A lone tryptophan, set in a strand among helices rich in charged side chains, was the most distinctive residue of the binding site. The target was a CGNR zinc finger domain-containing protein from an unclassified Arthrobacter, possibly a single domain of it, and the binder was a 93-residue minibinder.

Target: MPLGHDTADSLSTMAALINTAADHPDALLTPADLDEFLARERFSGSRTHTAGELRAVRHLRTRLRQLWTANEEQLAAGVNQLLRNAGARPQVVRHDEWGWHLHCTSPAAPLEERLATEAAMALADVLRGGELDRLGTCAAPDCSAVILDVTRNRSKRYCDTGNCGNRQHVRSYRSRRAATQKTVRPRQ

Starting binder: MSYFYRDNPGGLSSPLRFLERQLFRAASDLRRGRIDLEGFGARATRILDEFLDQHPDERNPALDEIIAAYERGVEREDFSELADLVARRRRRR

Here is the predicted structure of the unmutated complex.
């Protein structure tokens, strides 16, 4: 069963954050790198733009990697720790275009706390759904990237960077697309 | 349960928005010089393959446009059109 789209988006951002450490050089060395990361991920809210903010996010990056590979009990404990440390307090809110949903931190909270809370809530969904096997590491030798497996059959083994687990580009895609198009689909 | 700290005026995440975010990350790496066009093409192939595995029946003009640009990139051995398309689509939302 697939992850909810919101949970998948949050985990995808967290995997991208973790994987900044797998780059050479590290893709999160300076405040400008953090600015680029947050803009790319469209992660908004209050910013101080300080070296301390960068250090806090880099520390969170390391903690999230540990949780990505944790067993169920370690993950539950780590999720609870992140939520406690962030002072997360669920609030039911409504935005004009989104309907009802949960916010667990203030938009004015420190960036690290907002990121940690989003990660923790997404990881809690993974625990509750029995979906830990979607949180993996790249199977390639000497690759330290983590992966988020959103495939229906939970078959993703390699990260999307470099030459890890090369696939036949056009042939595989065309064969999959052609088979899908030959399947009769309702026209609405 | 959904929880968001994102600028998302068009609503909650959707399969197409997830696809576009993944492609945009690859295009960002290309623009920053972290991968070349061949590397971008390889990532785009894996991202599209994974998306179509998850959503075999998805029908959307935006997806068709992305796939067409990808296919021209394969034929021409030049994925710059796809990278530009993906960057422009992100800004329009």
């Amino acid at each position: 069963m697939p992850l909810g789209h919101d949970t998948a988006d949050s985990l995808s951002t967290m995997a991208a954050l973790i994987n900044t450490a797998a780059d050479h050089p590290d893709a999160l060395l300076t405040p400008a790198d953090l600015d680029e990361f947050l803009a790319r991920e469209r992660f908004s809210g209050s910013r101080t733009h300080t070296a301390g903010e960068l250090r806090a996010v880099r520390h969170l990056r390391t903690r999230l990697r540990q949780l990505w590979t944790a067993n169920e009990e370690q993950l539950a404990a780590g999720v609870n720790q992140l939520l406690r440390n962030a002072g997360a307090r669920p609030q039911v809110v409504r935005h004009d275009e989104w309907g009802w949903h949960l916010h667990c931190t203030s938009p004015a909270a420190p960036l690290e706390e907002r990121l940690a809370t989003e990660a923790a809530m997404a990881l809690a969904d993974v625990l509750r759904g029995g979906e830990l096997d979607r949180l993996g590491t790249c199977a390639a030798p000497d690759c330290s990237a983590v992966i988020l497996d959103v495939t229906r059959n939970r078959s993703k083994r390699y990260c999307d960077t470099g030459n890890c687990g090369n696939r036949q580009h056009v042939r595989s895609y065309r064969s999959r697309r052609a088979a899908t198009q030959k399947t009769v689909r309702p026209r609405q | 349960m959904s929880y968001f700290y994102r600028d998302n005026p068009g609503g909650l995440s959707s399969p197409l928005r997830f696809l576009e975010r993944q492609l945009f990350r690859a295009a960002s790496d290309l623009r920053r010089g972290r991968i070349d066009l061949e590397g971008f093409g390889a990532r785009a192939t894996r991202i599209l393959d994974e998306f179509l595995d998850q959503h075999p029946d998805e029908r959307n003009p935006a997806l068709d446009e992305i796939i067409a640009a990808y296919e021209r990139g394969v034929e021409r051995e030049d994925f710059s059109e796809l990278a530009d398309l993906v960057a422009r689509r992100r800004r329009r939302r």

All structures and binding effects here were computed, not measured. Each design was compared with the parent sequence, meaning the best binder up to that point.

## Design 1: F24L/R90M

Binder F24, in helix 1, packed on target R40. Binder R90, in helix 4, hydrogen-bonded to the backbone of target A39 and R40 but lay near positively charged R42. Predicted binding after F24L/R90M improved, and this became the parent sequence.

In a shifted pose, L24 only grazed the target, M90 packed on target A39 and R40, and binder E20 gained a salt bridge with target R42. Removing a positive charge may have eased repulsion, though neither replacement was tested alone.

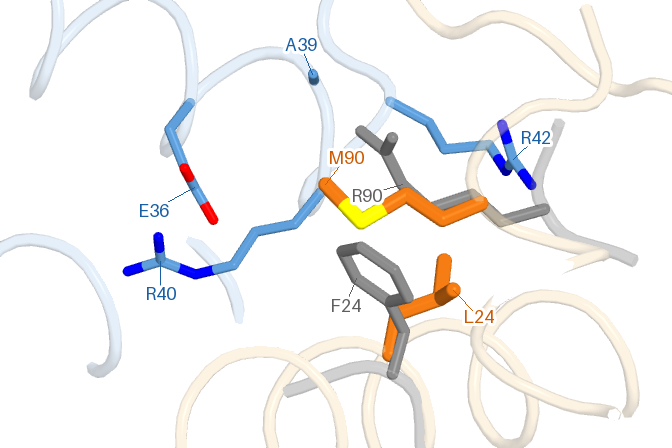
F24L/R90M near target E36, A39, R40 and R42, with the old binder laid onto the new pose, old side chains gray, new ones orange and target residues blue. Only one of the repeated predictions is pictured each time, with dashes for its possible hydrogen bonds; the description keeps to bonds found in a majority of the models.

## Design 2: A42D

Binder A42, in helix 2, had no consistent target contact. Taken on its own, A42D appeared neutral for predicted binding and was not kept. The pose moved, but D42 merely brushed target R167, forming no salt bridge that might have rewarded its charge.

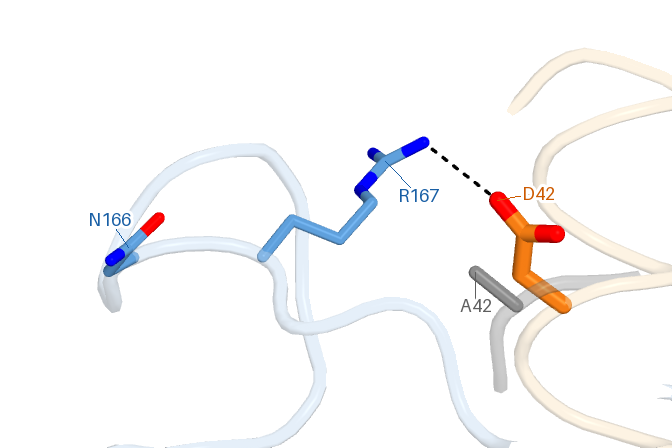
A42D beside target N166 and R167.

## Design 3: F18E/R21H

In binder helix 1, F18 packed on target S12 and V150, while R21 formed salt bridges with target D9 and E41. The computed call for F18E/R21H was that binding fell sharply, so the parent sequence stayed.

No reliable pose emerged. Trading an aromatic ring for an acid, while removing a positive charge, plausibly suited this acidic patch poorly.

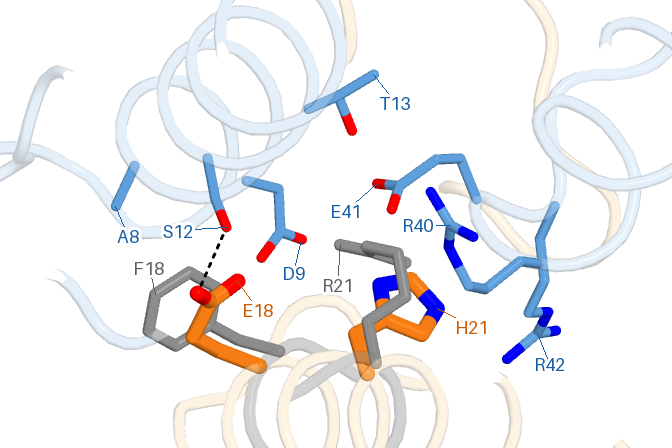
F18E/R21H with target D9, S12 and E41 among the surrounding residues.

## Design 4: R6K/R17T

Binder R6, in the N-terminal loop, hydrogen-bonded to target T13 and the E41 backbone, packed on R42 and F43, and paired with E118. Binder R17, in helix 1, grazed target D6. Modelled binding after R6K/R17T was reduced, and the pair was dropped.

K6 made salt bridges with target D9 and E118 but lacked arginine's hydrogen bonds, and T17 made no lasting contact. The pose shifted, and binder Y5 lost its bonds to target S44. Charge alone may not have substituted for arginine's branched, hydrogen-bonding tip.

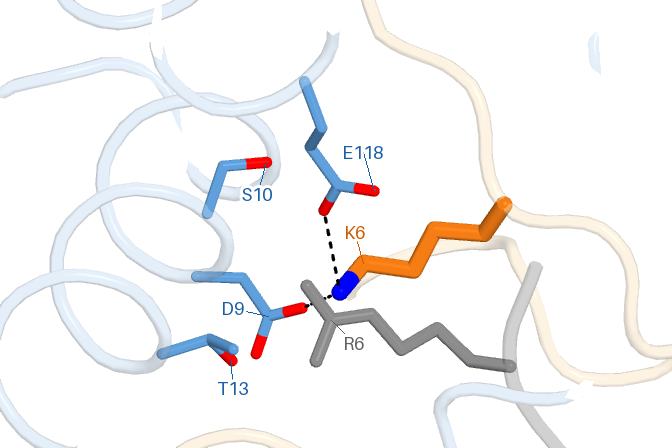
R6K near target D9, T13 and E118, with the old binder laid onto the new pose.

## Design 5: H55Y/R59Q

In the loop after binder helix 2, H55 lightly touched target H5, and R59 had no regular partner. Taken together, H55Y/R59Q appeared to disfavor predicted binding and were discarded.

Y55 packed on target H5, Q59 stayed clear of the target, and binder R6 stopped packing on target R42. These small changes did not clearly explain the decline.

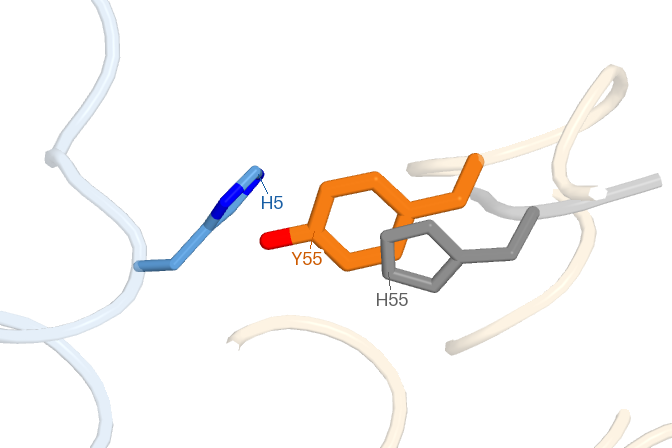
H55Y beside target H5.

## Design 6: M1R/Y5W

In the binder's N-terminal loop, M1 packed on target L102 and M121. Binder Y5 packed on target F43, P107 and R114 and hydrogen-bonded to S44 and T105. The call for M1R/Y5W was flat predicted binding, leaving the parent sequence in place.

R1 formed a salt bridge with target D125. W5 kept a backbone bond to target S44 and packed on H95, H103 and P107. New contacts seemingly offset the lost ones.

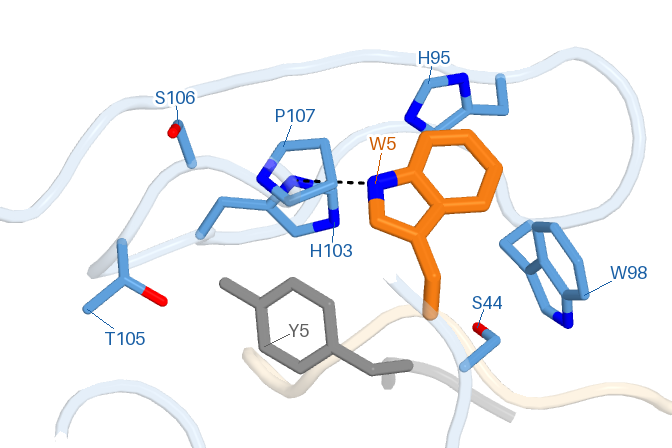
Y5W among target S44, H95, H103, T105 and P107.

## Design 7: R34L

Binder R34, in the loop after helix 1, packed on target D23 and formed a salt bridge with it. Predicted binding after R34L was essentially unchanged, and it was not adopted. The pose shifted and L34 only skimmed target D23, H24 and G162, suggesting that the salt bridge was dispensable.

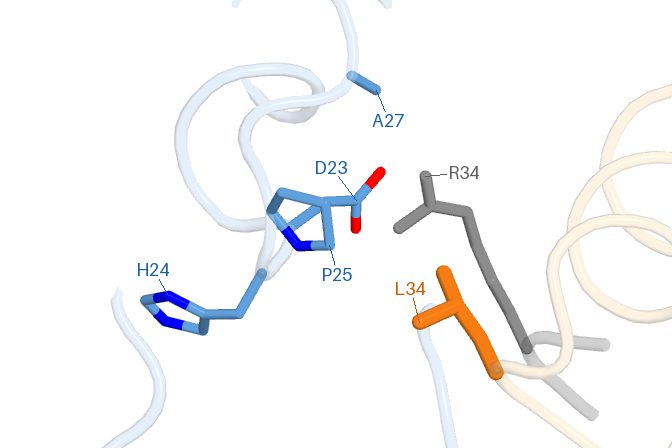
R34L near target D23, H24, P25 and A27.

## Design 8: E58A/R89E

Binder loop residue E58 had no stable target contact, while R89, in helix 4, hydrogen-bonded through its backbone to target R42. As a pair, E58A/R89E appeared to weaken modelled binding and were set aside.

The pose became uncertain. Glutamate could in principle have made the same backbone bond, so the earlier contacts offered no clear explanation.

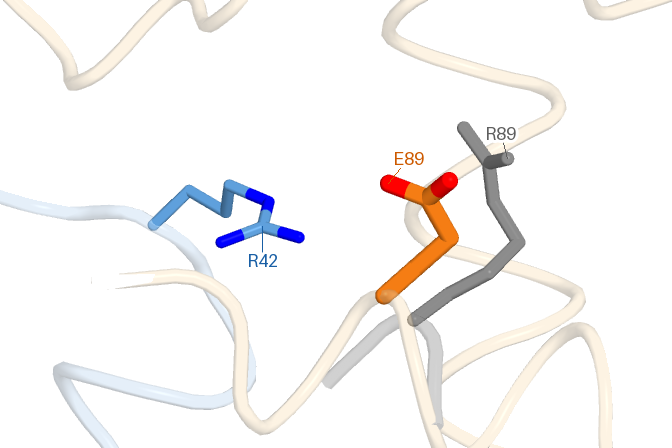
R89E beside target R42.

## Design 9: R25M/E58H

Binder R25, in helix 1, hydrogen-bonded to target S12, packed on S12 and A16, and formed a salt bridge with E41. Binder E58 lacked a steady partner. The computed call for R25M/E58H was that binding went down, and the parent sequence stood.

No dependable pose was found. Methionine could not supply arginine's polar contacts, a plausible cost. However, design 8 also replaced E58 and lost its pose, so that position may have mattered too.

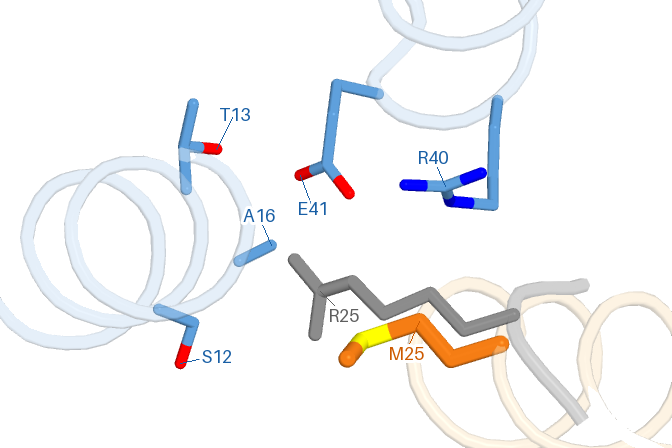
R25M near target S12, A16 and E41.

## Design 10: R31P/R43K

Binder R31, in helix 1, formed a salt bridge with target E36. Binder R43, in helix 2, packed on target D160 and hydrogen-bonded to its backbone. Expected binding after R31P/R43K stayed about level, and neither was retained.

P31 had no lasting contact, but K43 preserved the hold on target D160 and added a bond to the G162 backbone. Lysine apparently served here, and the E36 salt bridge seemed expendable.

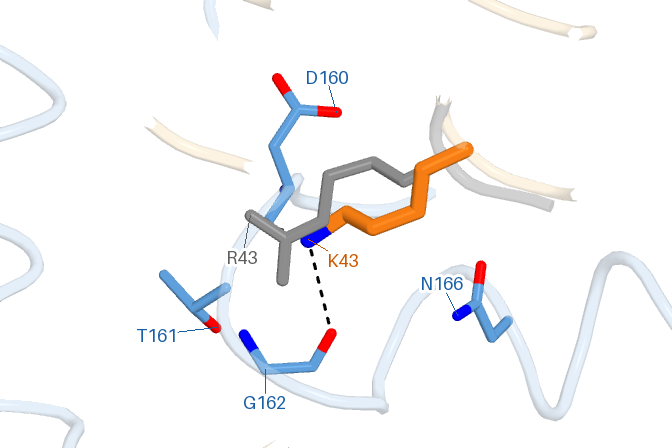
R43K near target D160, T161, G162 and N166.

## Design 11: R6N/R21N

Binder R6 linked target T13, E41, R42, F43 and E118 to the N-terminal loop, while binder R21 paired with target D9 and E41. Together, R6N/R21N appeared to disfavor computed binding and were not carried forward.

In a shifted pose, N6 had no stable partner, N21 hydrogen-bonded to target R42, and binder Y5 again lost its bonds to target S44. Short, neutral asparagines probably lacked the reach and charge for this acidic cluster.

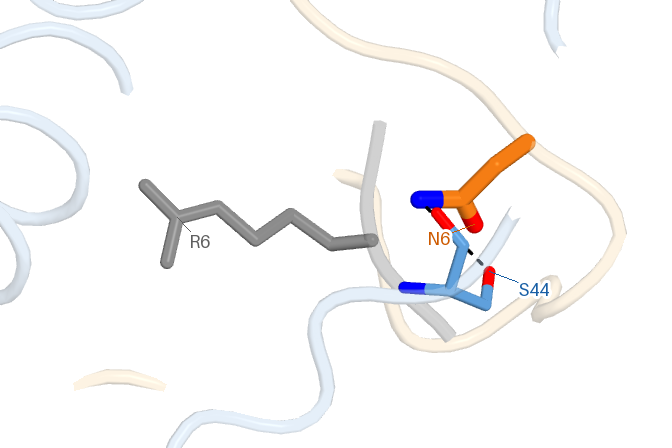
R6N and target S44, with the old binder laid onto the new pose.

## Design 12: R59H/M90R

Binder loop residue R59 had no consistent contact, and M90, in helix 4, packed on target A39 and R40. The call for R59H/M90R was a large fall in predicted binding, so the parent sequence remained.

No trustworthy pose resulted. Restoring arginine beside target R40 and R42 may have revived repulsion, consistent with design 1. Yet the starting binder had docked with R90, and design 5 had also declined with R59 replaced, so the cause remained open.

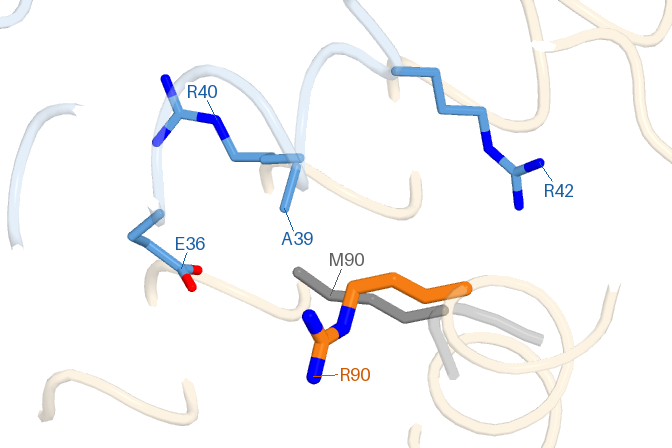
M90R near target E36, A39, R40 and R42.

## Design 13: I35L

Binder I35, in the loop after helix 1, made only glancing contact with target G162. Predicted binding after I35L improved, making this the new parent sequence.

L35 packed on target G162 and N163, and binder D29 gained a hydrogen bond to the G162 backbone. Leucine branches farther from the backbone than isoleucine, which probably let it settle against this target loop.

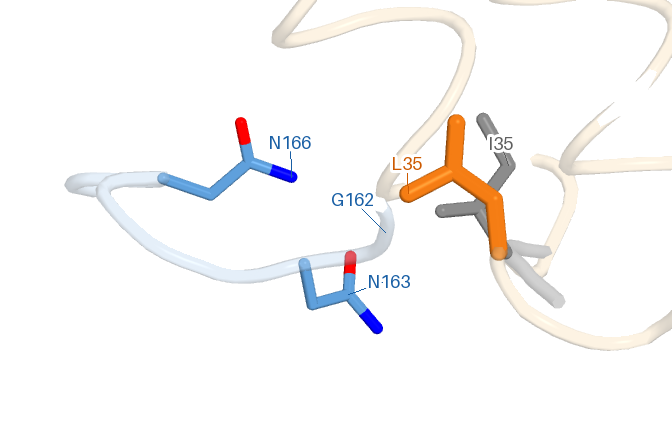
I35L against target G162, N163 and N166.

## Design 14: R25H

Binder R25 hydrogen-bonded to both the side chain and backbone of target S12, packed on S12, A16 and R40, and paired with E41. Taken on its own, R25H appeared to disfavor predicted binding and was dropped.

H25 packed on target R40 and E41 and hydrogen-bonded to E41, but lost S12, A16 and the salt bridge. Like methionine, histidine likely could not match arginine's combination of length and charge.

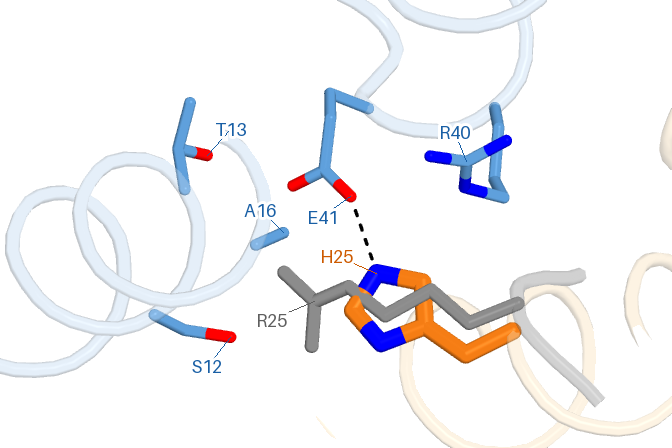
R25H among target S12, A16, R40 and E41.

## Design 15: D29G/R31Y

In binder helix 1, D29 hydrogen-bonded to the target G162 backbone, despite sitting near like-charged D23, and R31 paired with target E36. The modelled call for D29G/R31Y was that binding went down, and the pair was discarded.

Neither new residue held the target. Since design 10 had tolerated losing R31, suspicion fell on G29, which gave up a hydrogen bond and may have loosened the helix.

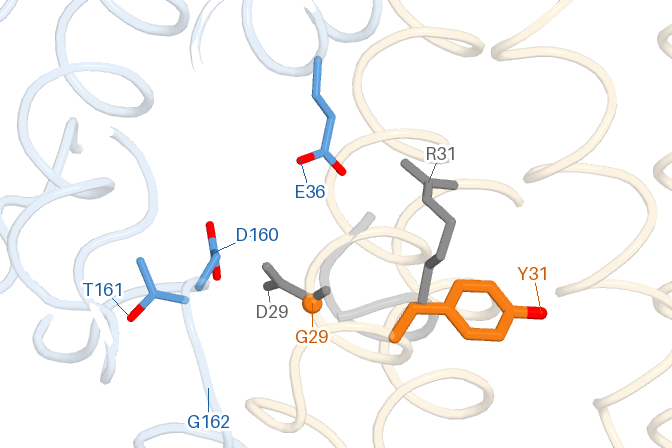
D29G/R31Y near target E36, D160, T161 and G162.

## Design 16: G10D/S14P

Binder G10, in the N-terminal loop, had no regular contact, while S14, at the start of helix 1, packed on target H5. Predicted binding after G10D/S14P improved, and both entered the parent sequence.

D10 stayed clear of the target, P14 still packed on target H5, and some contacts elsewhere vanished, so the interface did not explain the gain. Replacing glycine and introducing proline may have stiffened the approach to the helix.

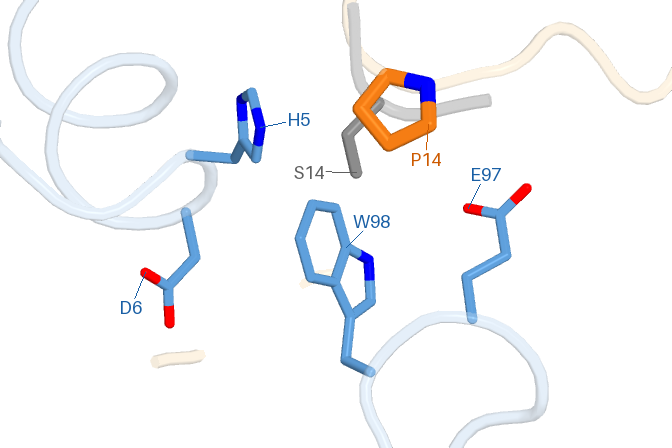
S14P near target H5, D6, E97 and W98.

## Design 17: I67V

Binder I67, in helix 3, had no persistent target contact. By itself, I67V appeared neutral for computed binding and was not kept.

In a shifted pose, V67 packed on target Y173 and binder L52 on target R176 and R177. Binder R59, however, approached like-charged target R177, perhaps cancelling the benefit.

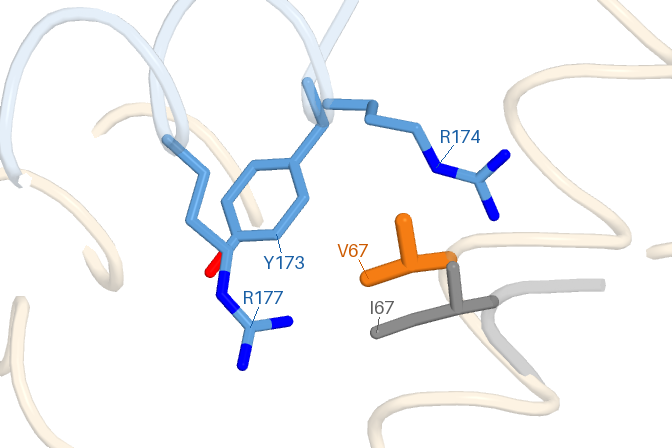
I67V beside target Y173, R174 and R177.

## What the predictions favored

The best binder was design 16, carrying G10D/S14P/F24L/I35L/R90M. Its modelled interface was confident, and its predicted binding was far better than that of the starting binder.

Final binder: MSYFYRDNPDGLSPPLRFLERQLLRAASDLRRGRLDLEGFGARATRILDEFLDQHPDERNPALDEIIAAYERGVEREDFSELADLVARRMRRR

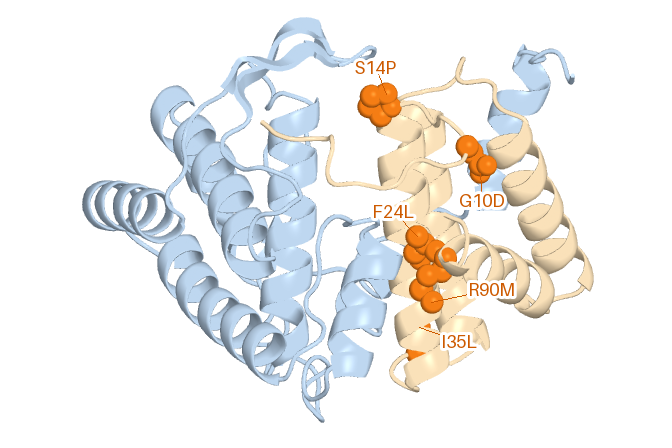
The final complex, with the target pale blue, the binder pale orange and side chains that differ from the start as orange spheres.

The predictions favored long, positively charged side chains at binder R6, R21 and R25, facing target D9, E41 and E118 and the hydroxyls of S12 and T13. Only R25 was tested alone. Nearby, the best binder kept aromatic F18 on target S12, Y3 on target W98, and backbone bonds from Y5 and D7 to target S44 and R42.

Leucine was favored at binder position 35, against target G162 and N163, with D29 bonding to the same loop. Uncharged L24 and M90 beside target R40, and the D10/P14 combination, were favored as pairs. Binder positions 5, 31, 34 and 43 tolerated the replacements tried.

The predictions argued against shortening or neutralizing the three central arginines. Less certainly, they disfavored an acid at binder position 18, glycine at 29, arginine at 90, and replacing E58 or R59.